# Antibody Fv variants against a bacterial PIN domain-containing protein

Target, whose residues carry no prefix: MNILLDTHVFIWSTGNPQRLSQKVTDLLTDTSNTWMLSIASVWEMQIKLQLGKLNLNSKLPDLIENQQRVNNLQILPVELTHIYALNNLPSHHKDPFDRLLIVQAIVEQIQLASIDEIFDNYPIQRLW

Starting Fv, with heavy (H:) and light (L:) chains each numbered sequentially: VH: EVQLVQSGAEVKKPGSSVKVSCKASGGSFSDSIISWVRQAPGQGLEWMGGIYLGYGLINYAQKFQGRVTITADESTSTAYMELSSLRSEDTAVYYCARLAVSSDGKVSISWGQGTLVTVSS VL: NFMLTQPHSVSESPGKTVTISCTRSSGNIYALEIYWYQQRPGSAPTTVIYRDDKRPSGVPDRFSGSIDSSSNSASLTISGLKTEDEADYYCQSQDAGLASLVFGGGTKLTVL

Predicted complex (target, then binder):
Amino acid sequence: MNILLDTHVFIWSTGNPQRLSQKVTDLLTDTSNTWMLSIASVWEMQIKLQLGKLNLNSKLPDLIENQQRVNNLQILPVELTHIYALNNLPSHHKDPFDRLLIVQAIVEQIQLASIDEIFDNYPIQRLW
Amino acid sequence: EVQLVQSGAEVKKPGSSVKVSCKASGGSFSDSIISWVRQAPGQGLEWMGGIYLGYGLINYAQKFQGRVTITADESTSTAYMELSSLRSEDTAVYYCARLAVSSDGKVSISWGQGTLVTVSS
Amino acid sequence: NFMLTQPHSVSESPGKTVTISCTRSSGNIYALEIYWYQQRPGSAPTTVIYRDDKRPSGVPDRFSGSIDSSSNSASLTISGLKTEDEADYYCQSQDAGLASLVFGGGTKLTVL
């Protein structure tokens, strides 16, 4: 199955896997599953790095390239269909990265791995 | 609470088609999933397909692909399921079911009353 | 493609506890959200459990759901059995990347 990672789950899976739930750990170590990361989450990480609000053990391009090689990480692009789907999304949350991630999960019909219970307010399947 | 009201029972001949309607009232129709499920006499529940409203995403069970068509009319809050090339083994009660998530994260699942379709010569 | 397997029937006395299993044939049960439906004879199904372990409004707390990764199964547990609980029970998977929804074969609960 395809599993969409939020930014925290991606960072933890690469450096602090003990912070993942047992369910997410089991699913991500199953090689029949595909790790997906939104390009919007990569953009969020880039912003946080430049603001000094995120610290990584390696440079972001090297981290992404390594995960693509080692874990077959797939980058999910943002499409116009995702952007237009925001019109249907209730305004429960203000974070534009979270809102985009929700519509991508809906439109692409994929499950989202996240600790954040705010995602339960939408008709998506949250893994934790 | 959302109510789902389905069209009435039908008697059909083999080789014909049937179109069952499912009208939602008492709640939002958009941002919900409408599934179609049938139950032959004395048998279990069998998923036929579903539509993710607001996004127009439609999925069909492989067994029914090519014979089933699911549509919706948001202006009337009505979903439709059409089954073609009817056979006697298509005799069943046909249900619609609606899944929706409320603003407080609770999942609401409502079932229609069912529509008996009898296929006989 | 996978199957959800339920026992054909279970029975238990009023006031006792019964557990109905729902086993995934292939793949990890953790990848699914499990729903449970009750169906009395001649009636449409009603939901008793959603998202593995949650109860809709109006469903008594004697109904509970659980997931067991070691047996790759979900369970519906009904405590304090009442004669009104006599019905057919179906598990069903819900999945965001949906090629199909899957129903279990159903379990007839008899309260003796």

All structures and substitution effects come from computational prediction rather than measurement.

## H:S103->Y

H:S103->Y is predicted to impair binding severely relative to the starting design, which remains the parent. The CDR-H3 serine only grazes H92 and N121, and the tyrosine variant cannot be placed reliably on the target. There may be too little room here for an aromatic ring.

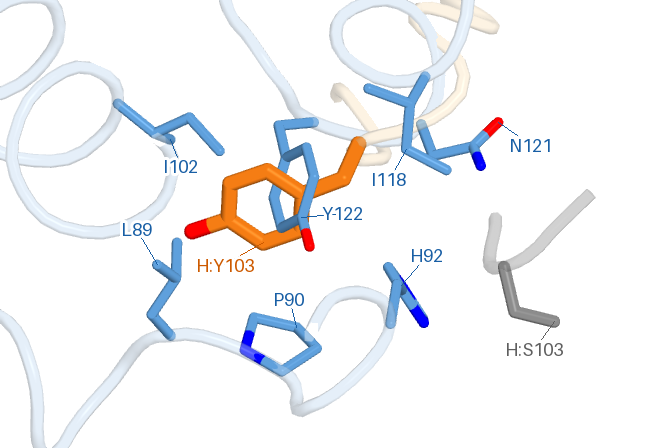
H:S103->Y overlaid on the parent's pose, with the old side chain gray, the new one orange and target residues, including H92 and N121, blue. Only one of the repeated predictions is pictured each time, with dashes for its possible hydrogen bonds; the text goes by what most predictions agree on, which may be fewer bonds.

## L:A31->F/L:G97->Q

The predicted effect of L:A31->F/L:G97->Q is strongly negative. In the parent, L:A31 rests against M1 and hydrogen-bonds to Q111 through its backbone, while L:G97 brushes Q109. The variant has no dependable binding geometry. Both substitutions add bulk, so crowding at either position could be responsible.

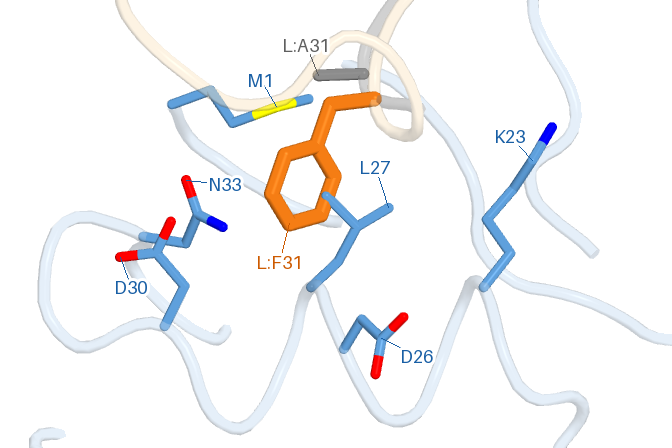
L:A31->F overlaid on the parent's pose, near M1, K23, D26 and L27.

## H:G54->A

H:G54->A is predicted to improve binding and is carried forward. This CDR-H2 residue keeps its backbone hydrogen bond to N88 and now also packs against it, suggesting that the methyl group fills a small gap. Elsewhere, H:N59 and L:A99 engage Q109 and L:R51 bonds to the Y122 backbone, while H:Y52 loses its bond to the P123 backbone and H:L57 leaves V107.

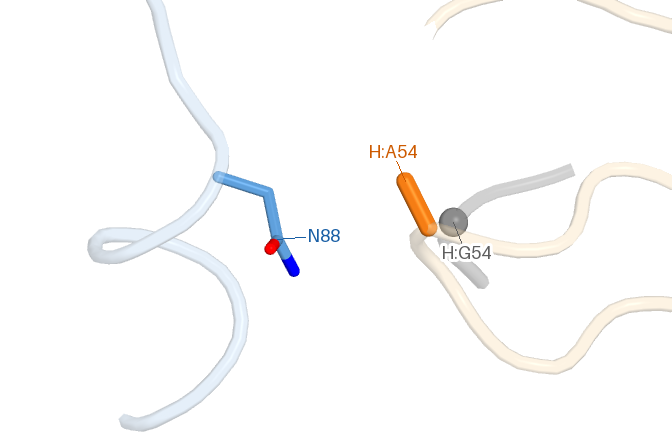
H:G54->A beside N88.

## H:L57->R

With H:L57->R, the predicted effect is large and negative. The leucine lies against I106 and Q109, whereas the arginine variant yields no reliable complex. A charged group is probably a poor replacement for a nonpolar side chain covering I106.

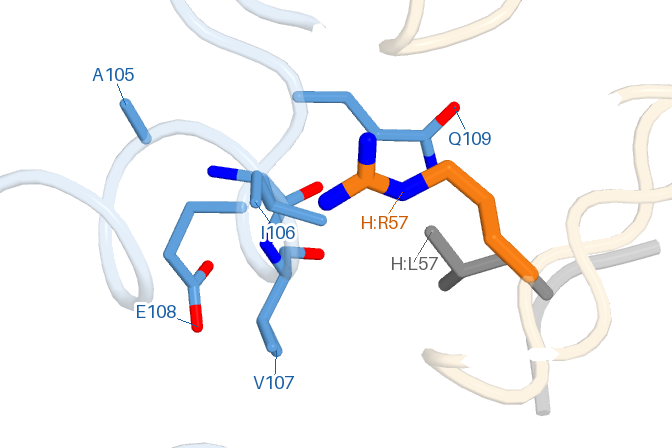
H:L57->R overlaid on the parent's pose, near I106, V107 and Q109.

## L:Y30->G

L:Y30->G is predicted to impair binding greatly. The CDR-L1 tyrosine packs against K23 in a target helix, and without it the placement of the Fv becomes uncertain. Glycine removes the ring's packing surface and may also loosen the loop.

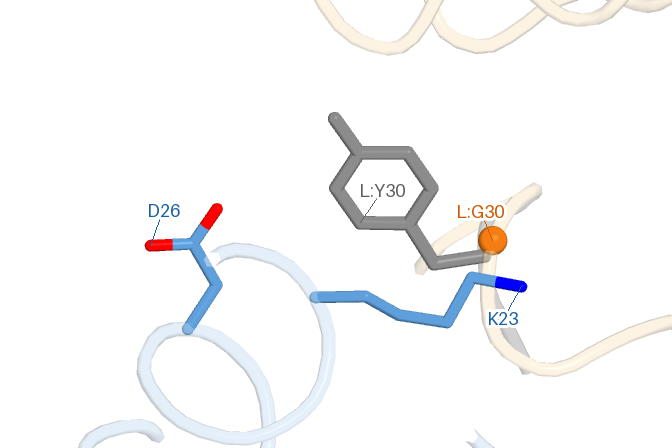
L:Y30->G overlaid on the parent's pose, beside K23 and D26.

## L:A31->G/L:A99->I

L:A31->G/L:A99->I has a positive predicted effect, and this variant becomes the parent. L:G31 gives up the alanine's contact with M1, and its backbone hydrogen bond moves from Q111 to Q125. In CDR-L3, where L:A99 packed against Q109, L:I99 bonds to it through the backbone. L:L98 gains packing with Q109 as H:N59 loses its bond there. The light-chain loops may sit more favorably, but neither substitution can be credited alone.

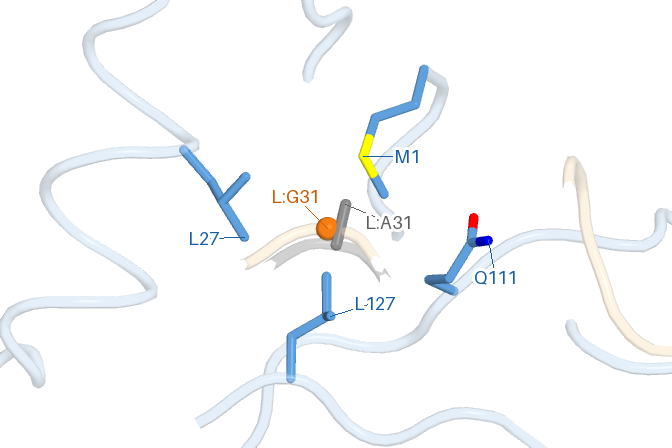
L:A31->G with M1, L27, Q111 and L127.

## H:Y55->V/L:N28->R

Together, H:Y55->V/L:N28->R are predicted to impair binding markedly. H:Y55 spans A85, N88 and I106, but the shorter valine misses N88. L:N28 rests on L27, whereas the arginine merely skims D30. Packing also disappears between H:L57 and I106, L:Y30 and L27, and L:L98 and Q109. Losses on both chains plausibly contribute, in unknown proportions.

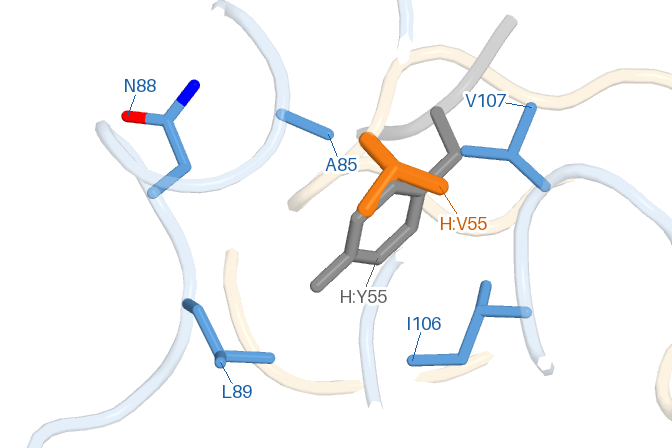
H:Y55->V with A85, N88 and I106.

## H:S102->I/H:G105->D

The predicted effect of H:S102->I/H:G105->D is negative. Serine and isoleucine alike make only marginal contact with N121. H:D105 preserves the glycine's backbone bond to N121 but brings its carboxylate against D120, making charge repulsion a likely, though not isolated, cause. H:D104 also replaces H:S103 in bonding to N121, while the L:R51 bond to Y122 and L:L98 packing against Q109 are lost.

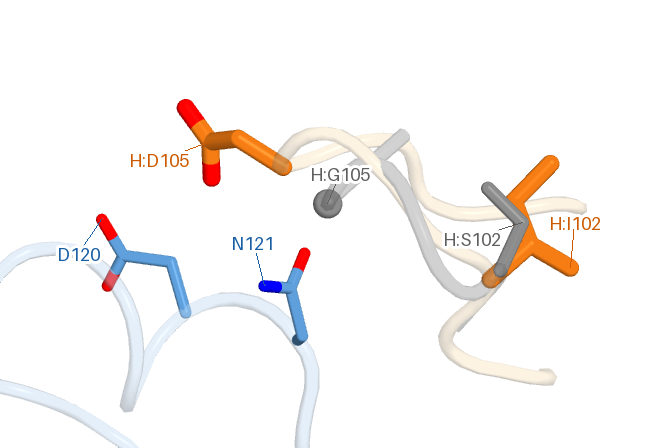
H:S102->I/H:G105->D beside D120 and N121.

## L:L98->Q

L:L98->Q is predicted to impair binding. The leucine nestles among I106, Q109, P123 and I124. Glutamine retains the backbone bond to Q109 and adds a side-chain bond to it, but packs only against I124. The polar gain apparently does not repay the lost coverage of this largely hydrophobic patch.

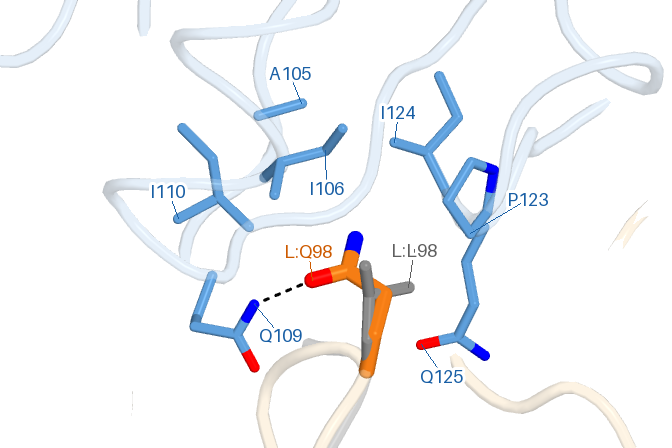
L:L98->Q among I106, Q109, P123 and I124.

## L:R51->S

For L:R51->S, the predicted effect is sharply negative. The CDR-L2 arginine lies against D120 and hydrogen-bonds to the backbone of D120, Y122 and I124. Serine is presumably too short to reach these carbonyls, and the variant finds no well-defined position on the target.

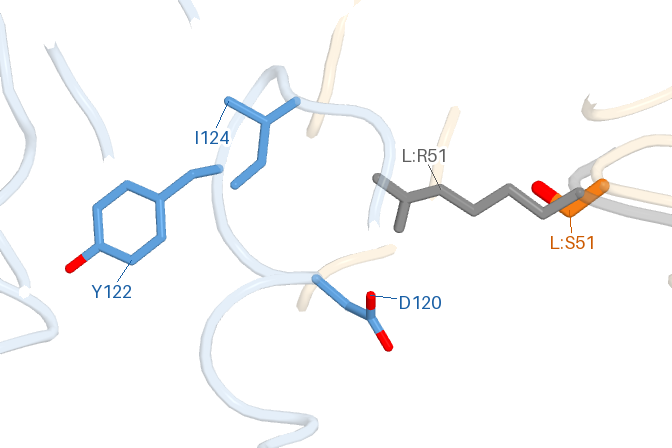
L:R51->S with D120, Y122 and I124.

## L:R51->Y

L:R51->Y is predicted to impair binding severely, and it too leaves the complex unresolved. Tyrosine offers bulk but lacks arginine's positive charge and spread of hydrogen-bond donors. Taken with the serine variant, this suggests that the backbone of D120, Y122 and I124 favors the reach and chemistry of arginine.

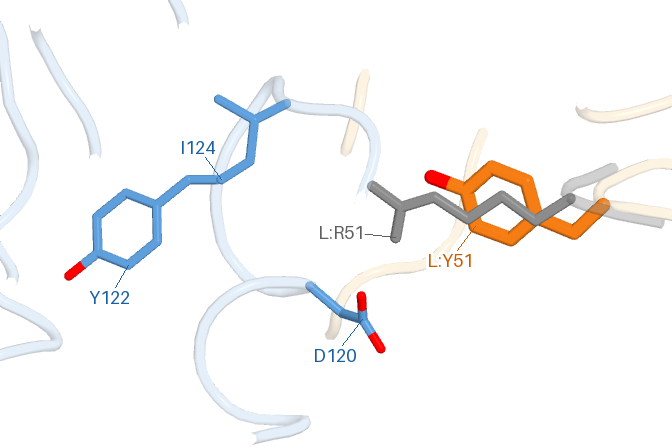
L:R51->Y with D120, Y122 and I124.

## L:A96->G

L:A96->G is predicted to improve binding and is retained. The alanine sits at the edge of contact with Q109 and Q111, while glycine forms a backbone hydrogen bond to Q111. Removing the methyl group may let CDR-L3 approach more closely. The gain comes despite loss of the L:R51 bond to Y122 and of L:L98 packing against Q109.

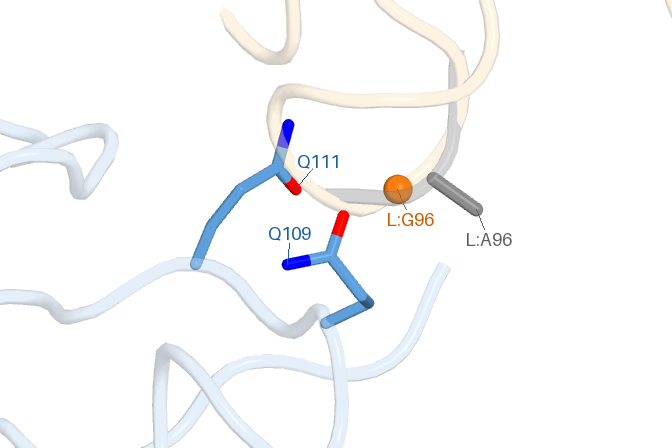
L:A96->G beside Q109 and Q111.

## H:V101->Y/L:I99->Y

H:V101->Y/L:I99->Y has a strongly negative predicted effect. H:V101 fits against N121, Y122 and P123, and the tyrosine loses N121. L:Y99 still packs against Q109 but bonds to it by side chain instead of backbone. Although H:N59 regains its bond to Q109, H:L57 packing there is lost, as are the backbone bonds from L:G96 to Q111 and L:G97 to Q109. Either ring, or both, may push the loops out of place.

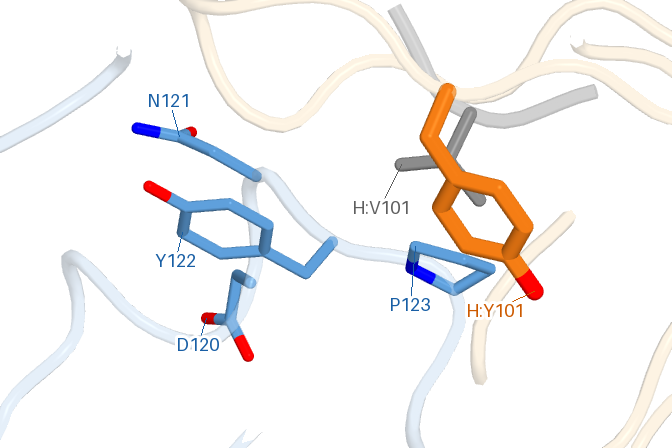
H:V101->Y with D120, N121, Y122 and P123.

## H:Y52->F/L:Q94->T

The predicted effect of H:Y52->F/L:Q94->T is positive, and both substitutions pass into the parent. Phenylalanine covers I106 and P123 as tyrosine does, so the hydroxyl seems dispensable. L:T94 hydrogen-bonds to Q125, which the glutamine scarcely contacts, while L:G96 loses a backbone bond to Q111. The threonine bond is a plausible contributor, but the substitutions are not tested separately.

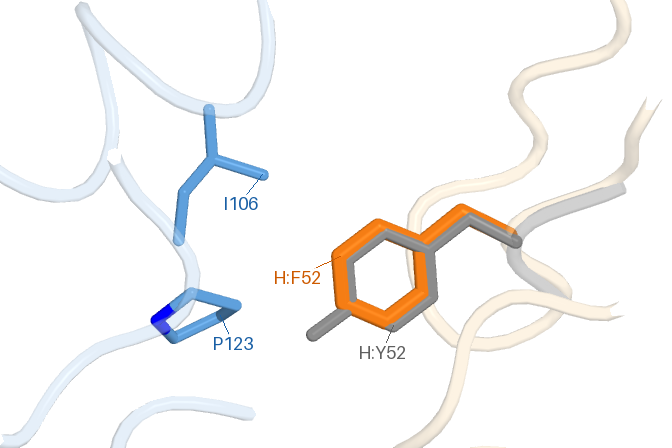
H:Y52->F beside I106 and P123.

## L:D95->V

L:D95->V is predicted to improve binding, making this variant the parent. The aspartate has no persistent target contact, and valine only brushes M1 and Q109. A backbone bond from L:G31 to Q111, which comes and goes among the variants, is lost. These contacts do not explain the improvement.

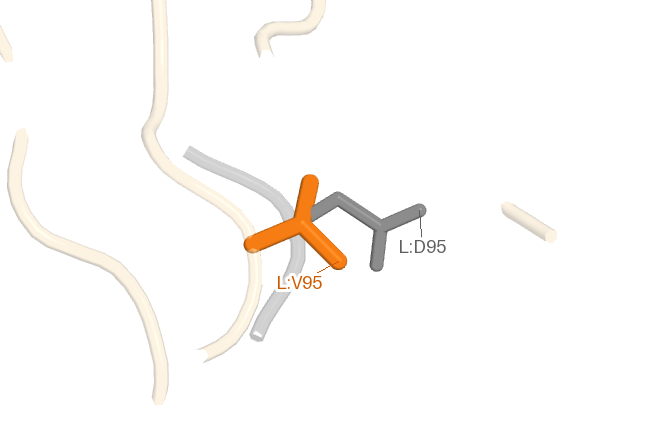
L:D95->V, with no target residue close enough to be drawn.

## L:G97->A

L:G97->A has a negative predicted effect. The glycine's main-chain hydrogen bond with the Q109 backbone gives way to simple packing, perhaps because the methyl group disfavors the required loop shape. Renewed contacts of H:L57 with Q109 and L:G31 with Q111 apparently do not compensate.

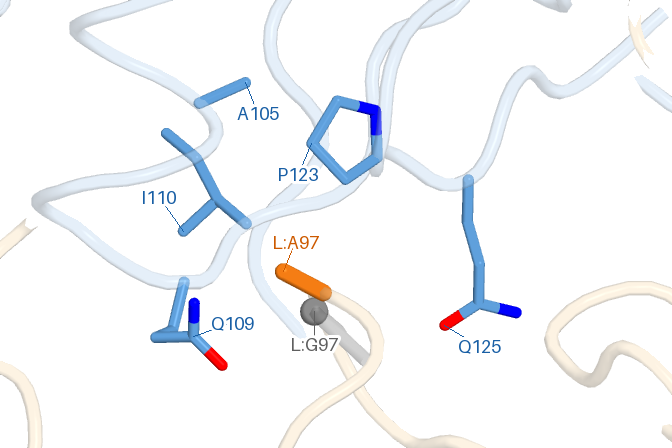
L:G97->A near Q109, I110 and Q125.

## Final design

The best design carries H:Y52->F/H:G54->A/L:A31->G/L:Q94->T/L:D95->V/L:A96->G/L:A99->I. Together these are predicted to improve binding greatly over the start, and the interface is modelled with confidence.

Final Fv: VH: EVQLVQSGAEVKKPGSSVKVSCKASGGSFSDSIISWVRQAPGQGLEWMGGIFLAYGLINYAQKFQGRVTITADESTSTAYMELSSLRSEDTAVYYCARLAVSSDGKVSISWGQGTLVTVSS VL: NFMLTQPHSVSESPGKTVTISCTRSSGNIYGLEIYWYQQRPGSAPTTVIYRDDKRPSGVPDRFSGSIDSSSNSASLTISGLKTEDEADYYCQSTVGGLISLVFGGGTKLTVL

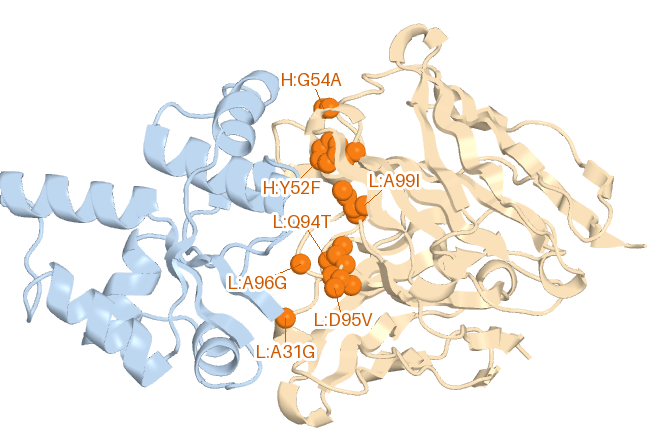
The final complex, with the target pale blue, the Fv pale orange and side chains that differ from the start as orange spheres.

## What the predictions favor

On the heavy chain, the predictions favor nonpolar coverage of I106 and P123: aromatic rings at H:F52 and H:Y55, and aliphatic side chains at H:L57 and H:V101. Small residues supply backbone hydrogen bonds, H:A54 to N88 and both H:S103 and H:G105 to N121.

On the light chain, they favor L:R51 for the backbone of D120 and I124, and the ring of L:Y30 against K23, D26 and L27, with L:D52 forming a salt bridge to K23. In the final model, L:G96 and L:G97 pair with the backbone of Q111 and Q109, respectively, hydrophobic L:L98 covers P123 and I124, and L:I99 engages Q109. The L:G31 backbone and the short polar side chain of L:T94 bond to Q125.

The predictions argue against replacing L:R51, removing the L:Y30 ring, putting charged or polar groups in place of H:L57 or L:L98, and enlarging L:G97 or H:S103. Less certainly, because the evidence comes from paired substitutions, they also disfavor an acidic residue beside D120, a shorter side chain at H:55, and aromatic rings at L:31, L:99 or H:101.